# Minibinder variants against a STAS/SEC14 domain-containing protein

The target is a STAS/SEC14 domain-containing protein from Pseudomonadota.

Target sequence: MITLETRDNRVEATVFGEFTLADFRAFEEQIEYANRFHGPVRLLLDLRQMISYTIDVAWEELKFTRAHPDAFDRIAILTDDDWLMWIAWIERFFVHAEIRTFTDEDAARAWLDEPATNAAD

Starting binder: SKAEDKAAQTMLERFLFMVNLMKKLAENFPELMAEIEDVEADLLKHREQLQSGEKSASEILPLKEEIFKRLGPIRKKLMAAMAEEAANQ

The two are predicted to dock like this:
């Protein structure tokens, strides 16, 4: 089950229990909508209450990020699971976004709220 | 113990998940695919040994660091190979 909240270019997604293909499609549609109307998305992805995450969903995620490298500006992943951090490391290759993992929700939100630093310096 | 057996089984399934994802990415890189398949074969053997009782959870659980140590360099090579392929398109 997934819950999605969108405000401007901020999407906040929380997964409870099983992360299904239907949940991923809902997420995908919300990202595409936010991206179309508000530009690159800043995502808070809360996985702390996720119980199951299948290879099929992981593969659909990778296909989506490979097809849309500019859909995201920042991705904050809330988890303490080592394997999810490993998968996030793989995805960093396919997106131009910064991806960070956090165990502290306040730290994740603070990072997502930071102004864009396009300092070429 | 039964909790340790479940933890060991979960650990092996998590690594097999990671390996399966890496195999999907490596389909066009046969040398890297072979390296990934070597790790997969060892993981499948560990899982079979755990399920049969030939090895205990206490023999399997310590392998976590060794398995990460094997997968890290492969993941790094795979990312480099995909980056090079993308640059040539």
């Amino acid at each position: 089950m997934i819950t999605l909240e969108t405000r401007d270019n901020r999407v906040e997604a929380t997964v409870f229990g099983e992360f299904t293909l239907a949940d991923f499609r809902a997420f995908e549609e919300q990202i595409e909508y936010a991206n179309r109307f508000h530009g690159p998305v800043r995502l808070l992805l809360d996985l702390r209450q996720m119980i199951s995450y299948t290879i099929d969903v992981a593969w659909e995620e990778l296909k989506f990020t490979r097809a849309h490298p500019d859909a995201f500006d920042r991705i904050a992943i809330l988890t303490d699971d080592d394997w999810l951090m490993w998968i996030a490391w793989i995805e960093r290759f396919f997106v131009h976004a910064e991806i960070r993992t956090f165990t502290d929700e306040d730290a994740a939100r603070a990072w997502l709220d930071e102004p864009a630093t396009n300092a070429a310096d | 113990s039964k909790a340790e057996d479940k933890a060991a089984q979960t650990m092996l399934e998590r690594f097999l998940f990671m390996v399966n994802l890496m195999k999907k990415l490596a389909e066009n890189f046969p040398e890297l695919m072979a390296e990934i398949e070597d790790v997969e074969a060892d993981l499948l053997k560990h899982r079979e040994q755990l399920q049969s009782g030939e090895k205990s959870a206490s023999e399997i659980l310590p392998l976590k660091e060794e398995i990460f140590k094997r997968l890290g360099p492969i993941r790094k090579k795979l990312m480099a190979a995909m980056a090079e392929e993308a640059a040539n398109q």

All structures and changes in binding described here are computed, and none has been checked by experiment.

## F15R, L21K and R75A

In the starting binder, our first reference, F15 on helix 1 grazes target W83, while L21 sits against target I55, A58 and L62. R75 on helix 3 rests on target W89. The variant is a poorer predicted binder and cannot be placed reliably. Burying lysine among nonpolar residues is a plausible cost, though any of the three mutations could contribute.

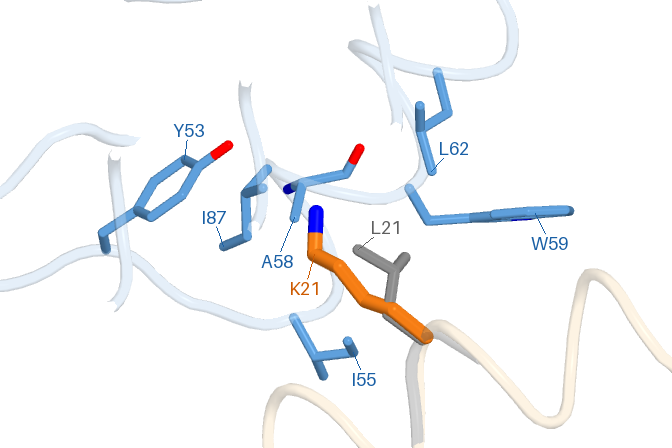
L21K overlaid on the reference pose near target I55, A58 and L62, with the old side chain gray, the new one orange and target residues blue. The close-ups each come from a single predicted structure, whose polar contacts are dashed; the discussion ignores those that don't recur across predictions.

## R14H, L25Q and G72P

On helix 1, R14 forms a salt bridge with target D81 and leans on target W83, and L25 meets target F94. G72 on helix 3 has no lasting target contact. By the model, this variant is less likely to bind. Its pose is uncertain, but a lost charge pair, a more polar contact and a helix-disrupting proline are all possible causes.

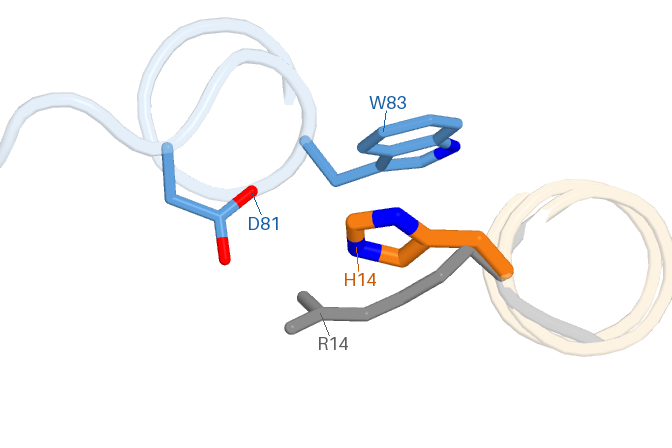
R14H overlaid on the reference pose, beside target D81 and W83.

## R75L

Here the binder arginine lying against target W89 becomes leucine. The mutation is predicted to be neutral. L75 touches target W86, W89 and I90, and binder L25 picks up target L62. Leucine may simply stand in for the nonpolar stem of arginine, with no net benefit from the added contacts.

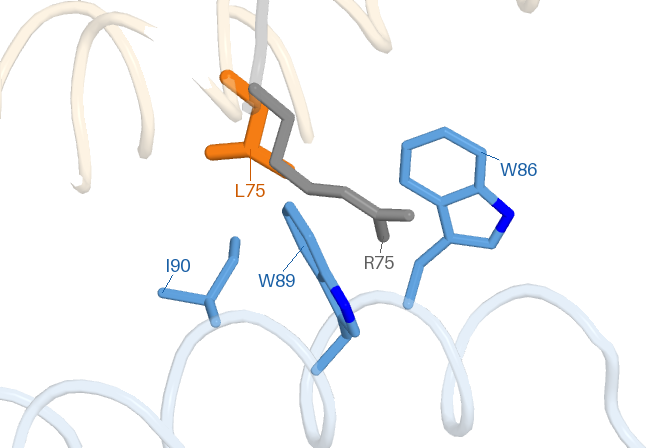
R75L with target W86, W89 and I90.

## R75Q

Glutamine, shorter than arginine and uncharged, takes the same spot beside target W89. Predicted binding is essentially unchanged. Q75 contacts target W89 and I90, while binder L25 loses target F94. In this background, position 75 apparently does not need a positive charge.

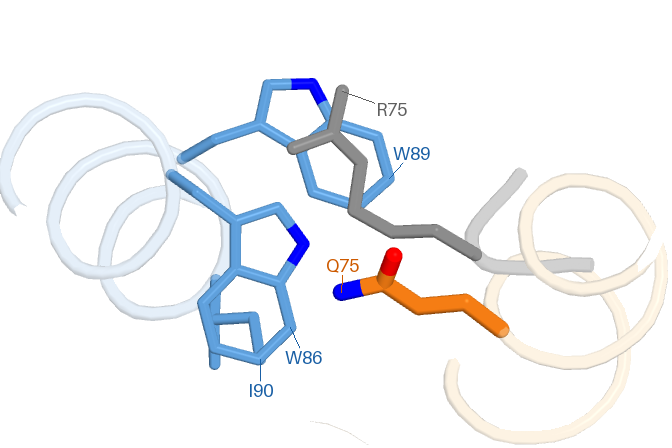
R75Q beside target W86, W89 and I90.

## F68Y, M79Q and M82W

All three sites lie on binder helix 3, where F68 touches target W86, M79 touches target F93, and M82 spans target F93 and F94. The variant is expected to be a much stronger binder and becomes the reference.

Each new residue keeps those partners, with Y68 adding target D82 and W82 adding target R66. On helix 1, binder M18, M22 and L25 gain target I87, W86 and F93, respectively. The two helices may fit the surface more closely, but no single mutation can be credited.

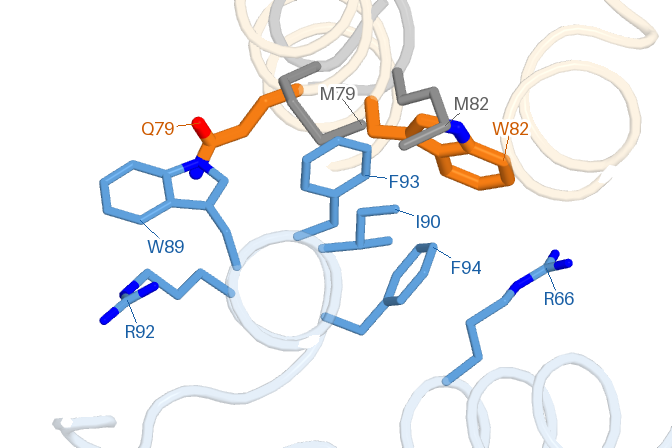
M82W and M79Q near target R66, W89, F93 and F94.

## K6F, K64L and W82K

Binder K6 on helix 1 has no regular target partner. On helix 3, K64 pairs with target D82, and W82 covers target R66, F93 and F94. The combination is predicted to be strongly deleterious, and no dependable pose emerges. Losing the salt bridge or the aromatic contact could matter, but this variant cannot separate them.

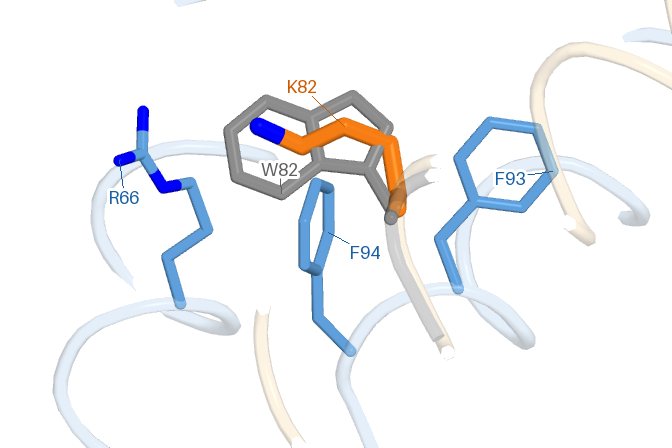
W82K overlaid on the reference pose, near target R66, F93 and F94.

## M11D, R14Q and L78I

M11 on binder helix 1 makes no persistent target contact. Nearby R14 pairs with target D81 and lies against target W83, hydrogen bonding to its backbone, while L78 on helix 3 touches target F93. The result is a far poorer predicted binder with no trustworthy pose. Removing a positive charge and adding a negative one near target D81 may be unfavorable, though the reshaped side chain at 78 could also contribute.

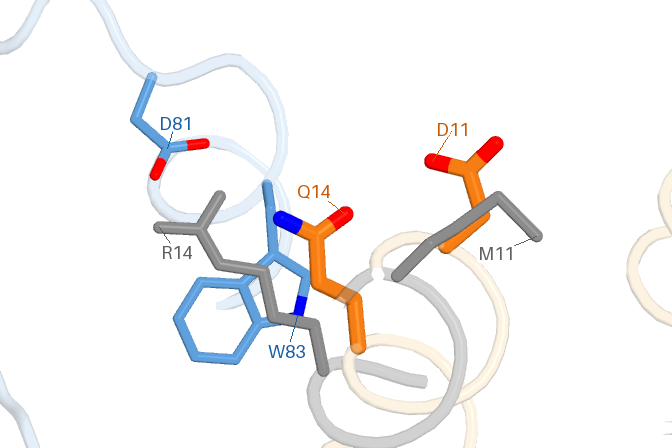
R14Q and M11D with target D81 and W83.

## L78V

Binder L78, resting on target F93, is shortened to valine. The model makes this variant much less likely to bind. V78 only brushes target F93, binder W82 loses that ring, and binder R75 loses a hydrogen bond to the backbone of target W86. Valine has less reach and, being beta-branched, suits helices less well, which may unsettle its neighbors.

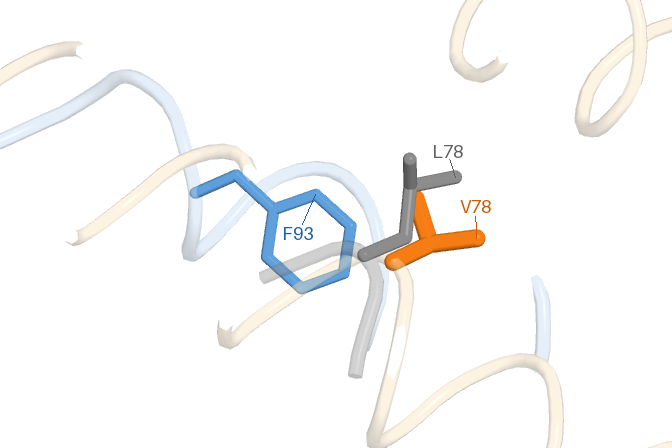
L78V next to target F93.

## K64E

This mutation reverses the charge of the helix 3 lysine paired with target D82. A much weaker binder is expected. E64 has no stable target contact, binder Y68 loses target D82, and binder M22 and R75 lose, respectively, their packing and backbone hydrogen bond with target W86. Replacing attraction with repulsion probably loosens this region.

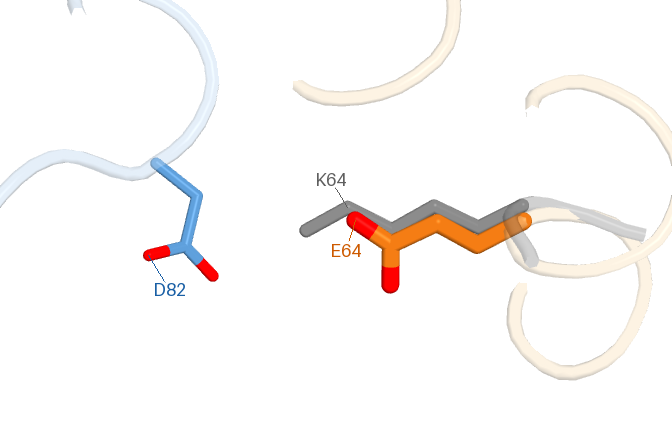
K64E and target D82.

## N20E

N20 on binder helix 1 only skims target I55. Glutamate here is predicted to be beneficial, and the mutation joins the reference. E20 makes fuller contact with target I55, perhaps through its extra methylene group. Glutamate also favors helices more than asparagine does, so the gain need not come from charge.

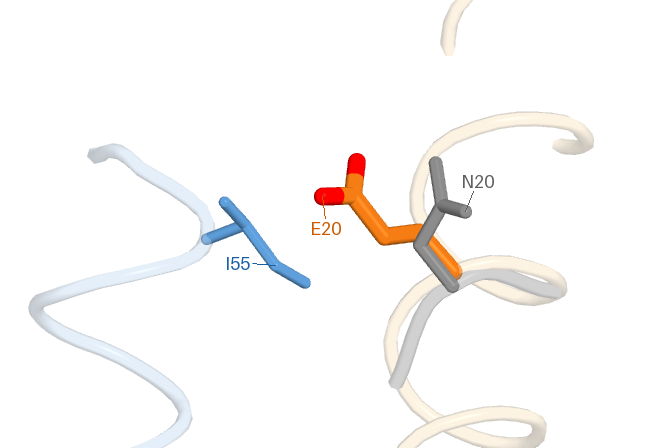
N20E beside target I55.

## F17Y

F17 on binder helix 1 nestles among target Y53, T54, I55, A58, W83 and I87. Adding a hydroxyl gives a poorer predicted binder.

Y17 hydrogen bonds to the backbone of target A58 and trades target Y53 and T54 for W59 as the binder moves. Binder E20 and L21 lose target I55, and binder K24 approaches the similarly charged target R66. Accommodating a polar group at this largely nonpolar site seems to cost more than the new contacts return.

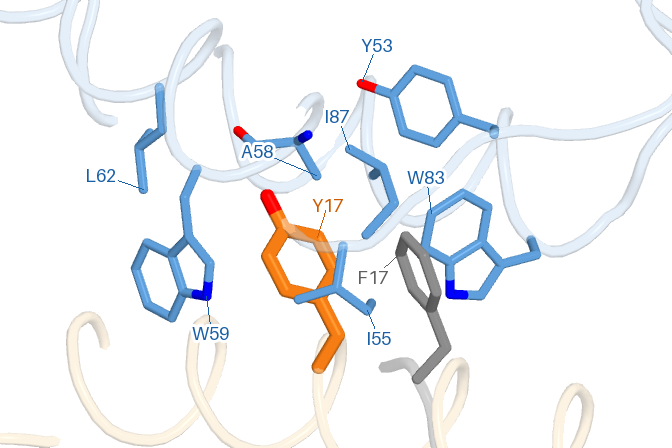
F17Y among target Y53, I55, A58, W59, W83 and I87.

## K24V

K24 on binder helix 1 lies against target W59 in the reference. With valine there, the design is about as likely to bind, by the model. V24 touches target F94, and binder L25 and L78 gain target W89, while other contacts disappear, including binder L21 with target I55. The gains and losses may cancel, and the reference keeps lysine.

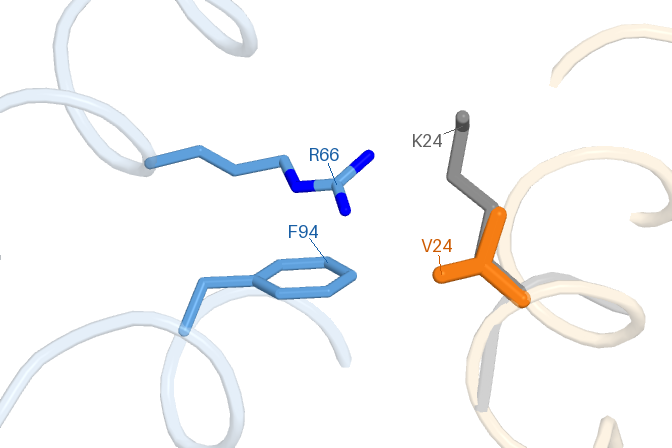
K24V near target R66 and F94, with the old binder overlaid on the new pose.

## R14Q, L25A and R75K

Binder R14 engages target D81 and W83, and binder L25 touches target W59, F93 and F94. Binder R75 lies along target W86, W89, I90 and F93, hydrogen bonding to the W86 backbone. Together, the mutations are predicted to be highly deleterious.

The binder repositions, with Q14 making a hydrogen bond to target D81 in place of the salt bridge. A25 hardly reaches target W59, and K75 retains only target W89 and F93, with a hydrogen bond to the W89 backbone. Lost charge pairing and thinner nonpolar packing probably share the blame.

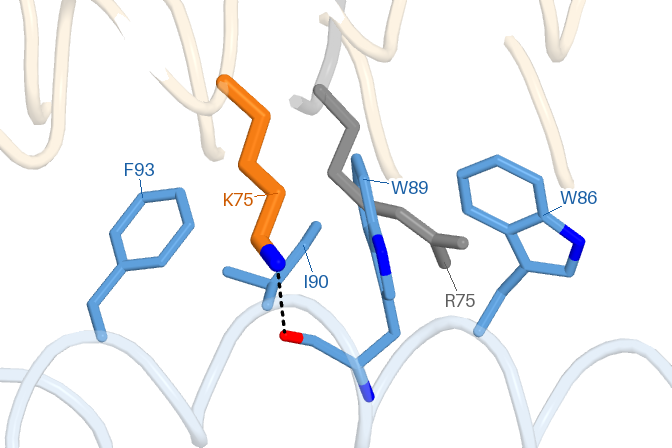
R75K with target W86, W89, I90 and F93.

## K24E

The binder lysine beside target W59 now becomes glutamate. This variant is a better predicted binder and takes over as the reference. E24 forms a salt bridge with target R66 and touches target F94. Binder F17 exchanges target Y53 and T54 for W59 and L62, while binder E20 moves from target I55 to W59. Since valine also removes the positive charge yet is neutral, the new salt bridge is the likely source of the gain.

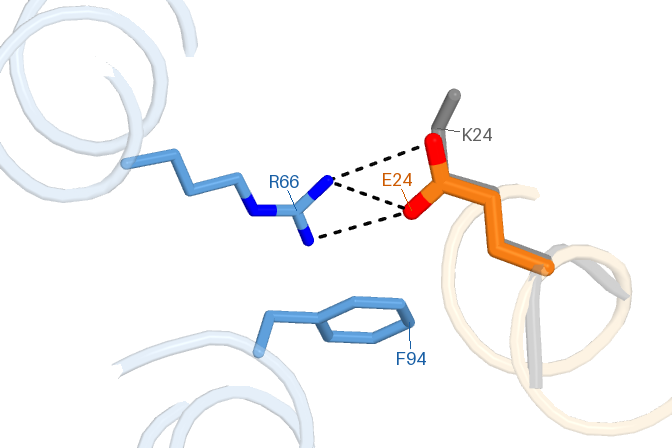
K24E near target R66 and F94, with the old binder overlaid on the new pose.

## R75T

In the current reference, binder R75 rests on target W86 and W89. Threonine is expected to make a far weaker binder. T75 keeps only target W89, and binder M18, E24 and Y68 lose target I87, F94 and W86, respectively. Given the tolerance for leucine and glutamine, short reach or beta-branching is a likelier cause than lost charge, although those variants have a different background.

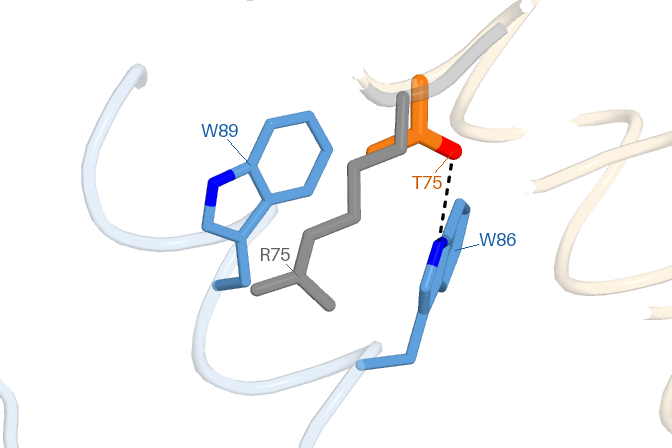
R75T beside target W86 and W89.

## W82K

Binder W82, which now contacts only target F93, is changed to lysine on its own. The predicted effect is neutral, so the reference stays. K82 still meets target F93, presumably through its aliphatic stem, while binder L25 loses target I90. Tryptophan looks dispensable here, which points toward K64L or K6F in the earlier triple mutant, though the background has changed.

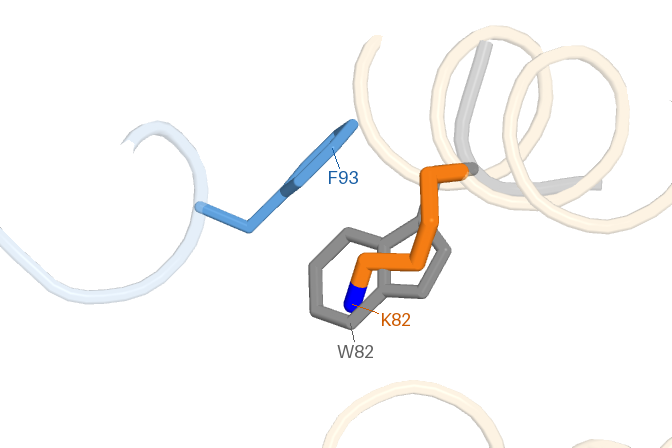
W82K next to target F93.

## The final design and what the target wants

The best design carries N20E, K24E, F68Y, M79Q and M82W. It is a far better predicted binder than the start, with a confidently modelled interface.

Final sequence: SKAEDKAAQTMLERFLFMVELMKELAENFPELMAEIEDVEADLLKHREQLQSGEKSASEILPLKEEIYKRLGPIRKKLQAAWAEEAANQ

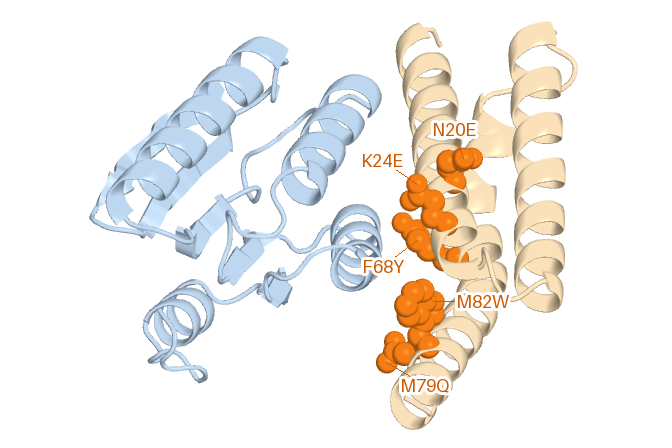
The final complex, with the target pale blue, the binder pale orange and side chains that differ from the start as orange spheres.

The predictions favor a nonpolar face on binder helix 1, where F17, M18, L21, M22 and L25 cover the target's aliphatic and aromatic surface, including W59, L62, W83, W86, I87, I90 and F94. Around it they favor complementary charges: binder R14 for target D81, binder E24 for target R66, and lysine over glutamate at binder position 64, near target D82. Glutamate is also preferred to asparagine at binder position 20.

On helix 3, binder Y68, L71, R75, L78, Q79 and W82 line target W86, W89 and F93. Longer side chains without beta-branching appear to suit 75 and 78. Y68, Q79 and W82 are favored as a set, though lysine also serves at 82. The predictions argue against a hydroxyl on F17, a negative charge at 64, threonine at 75 and valine at 78.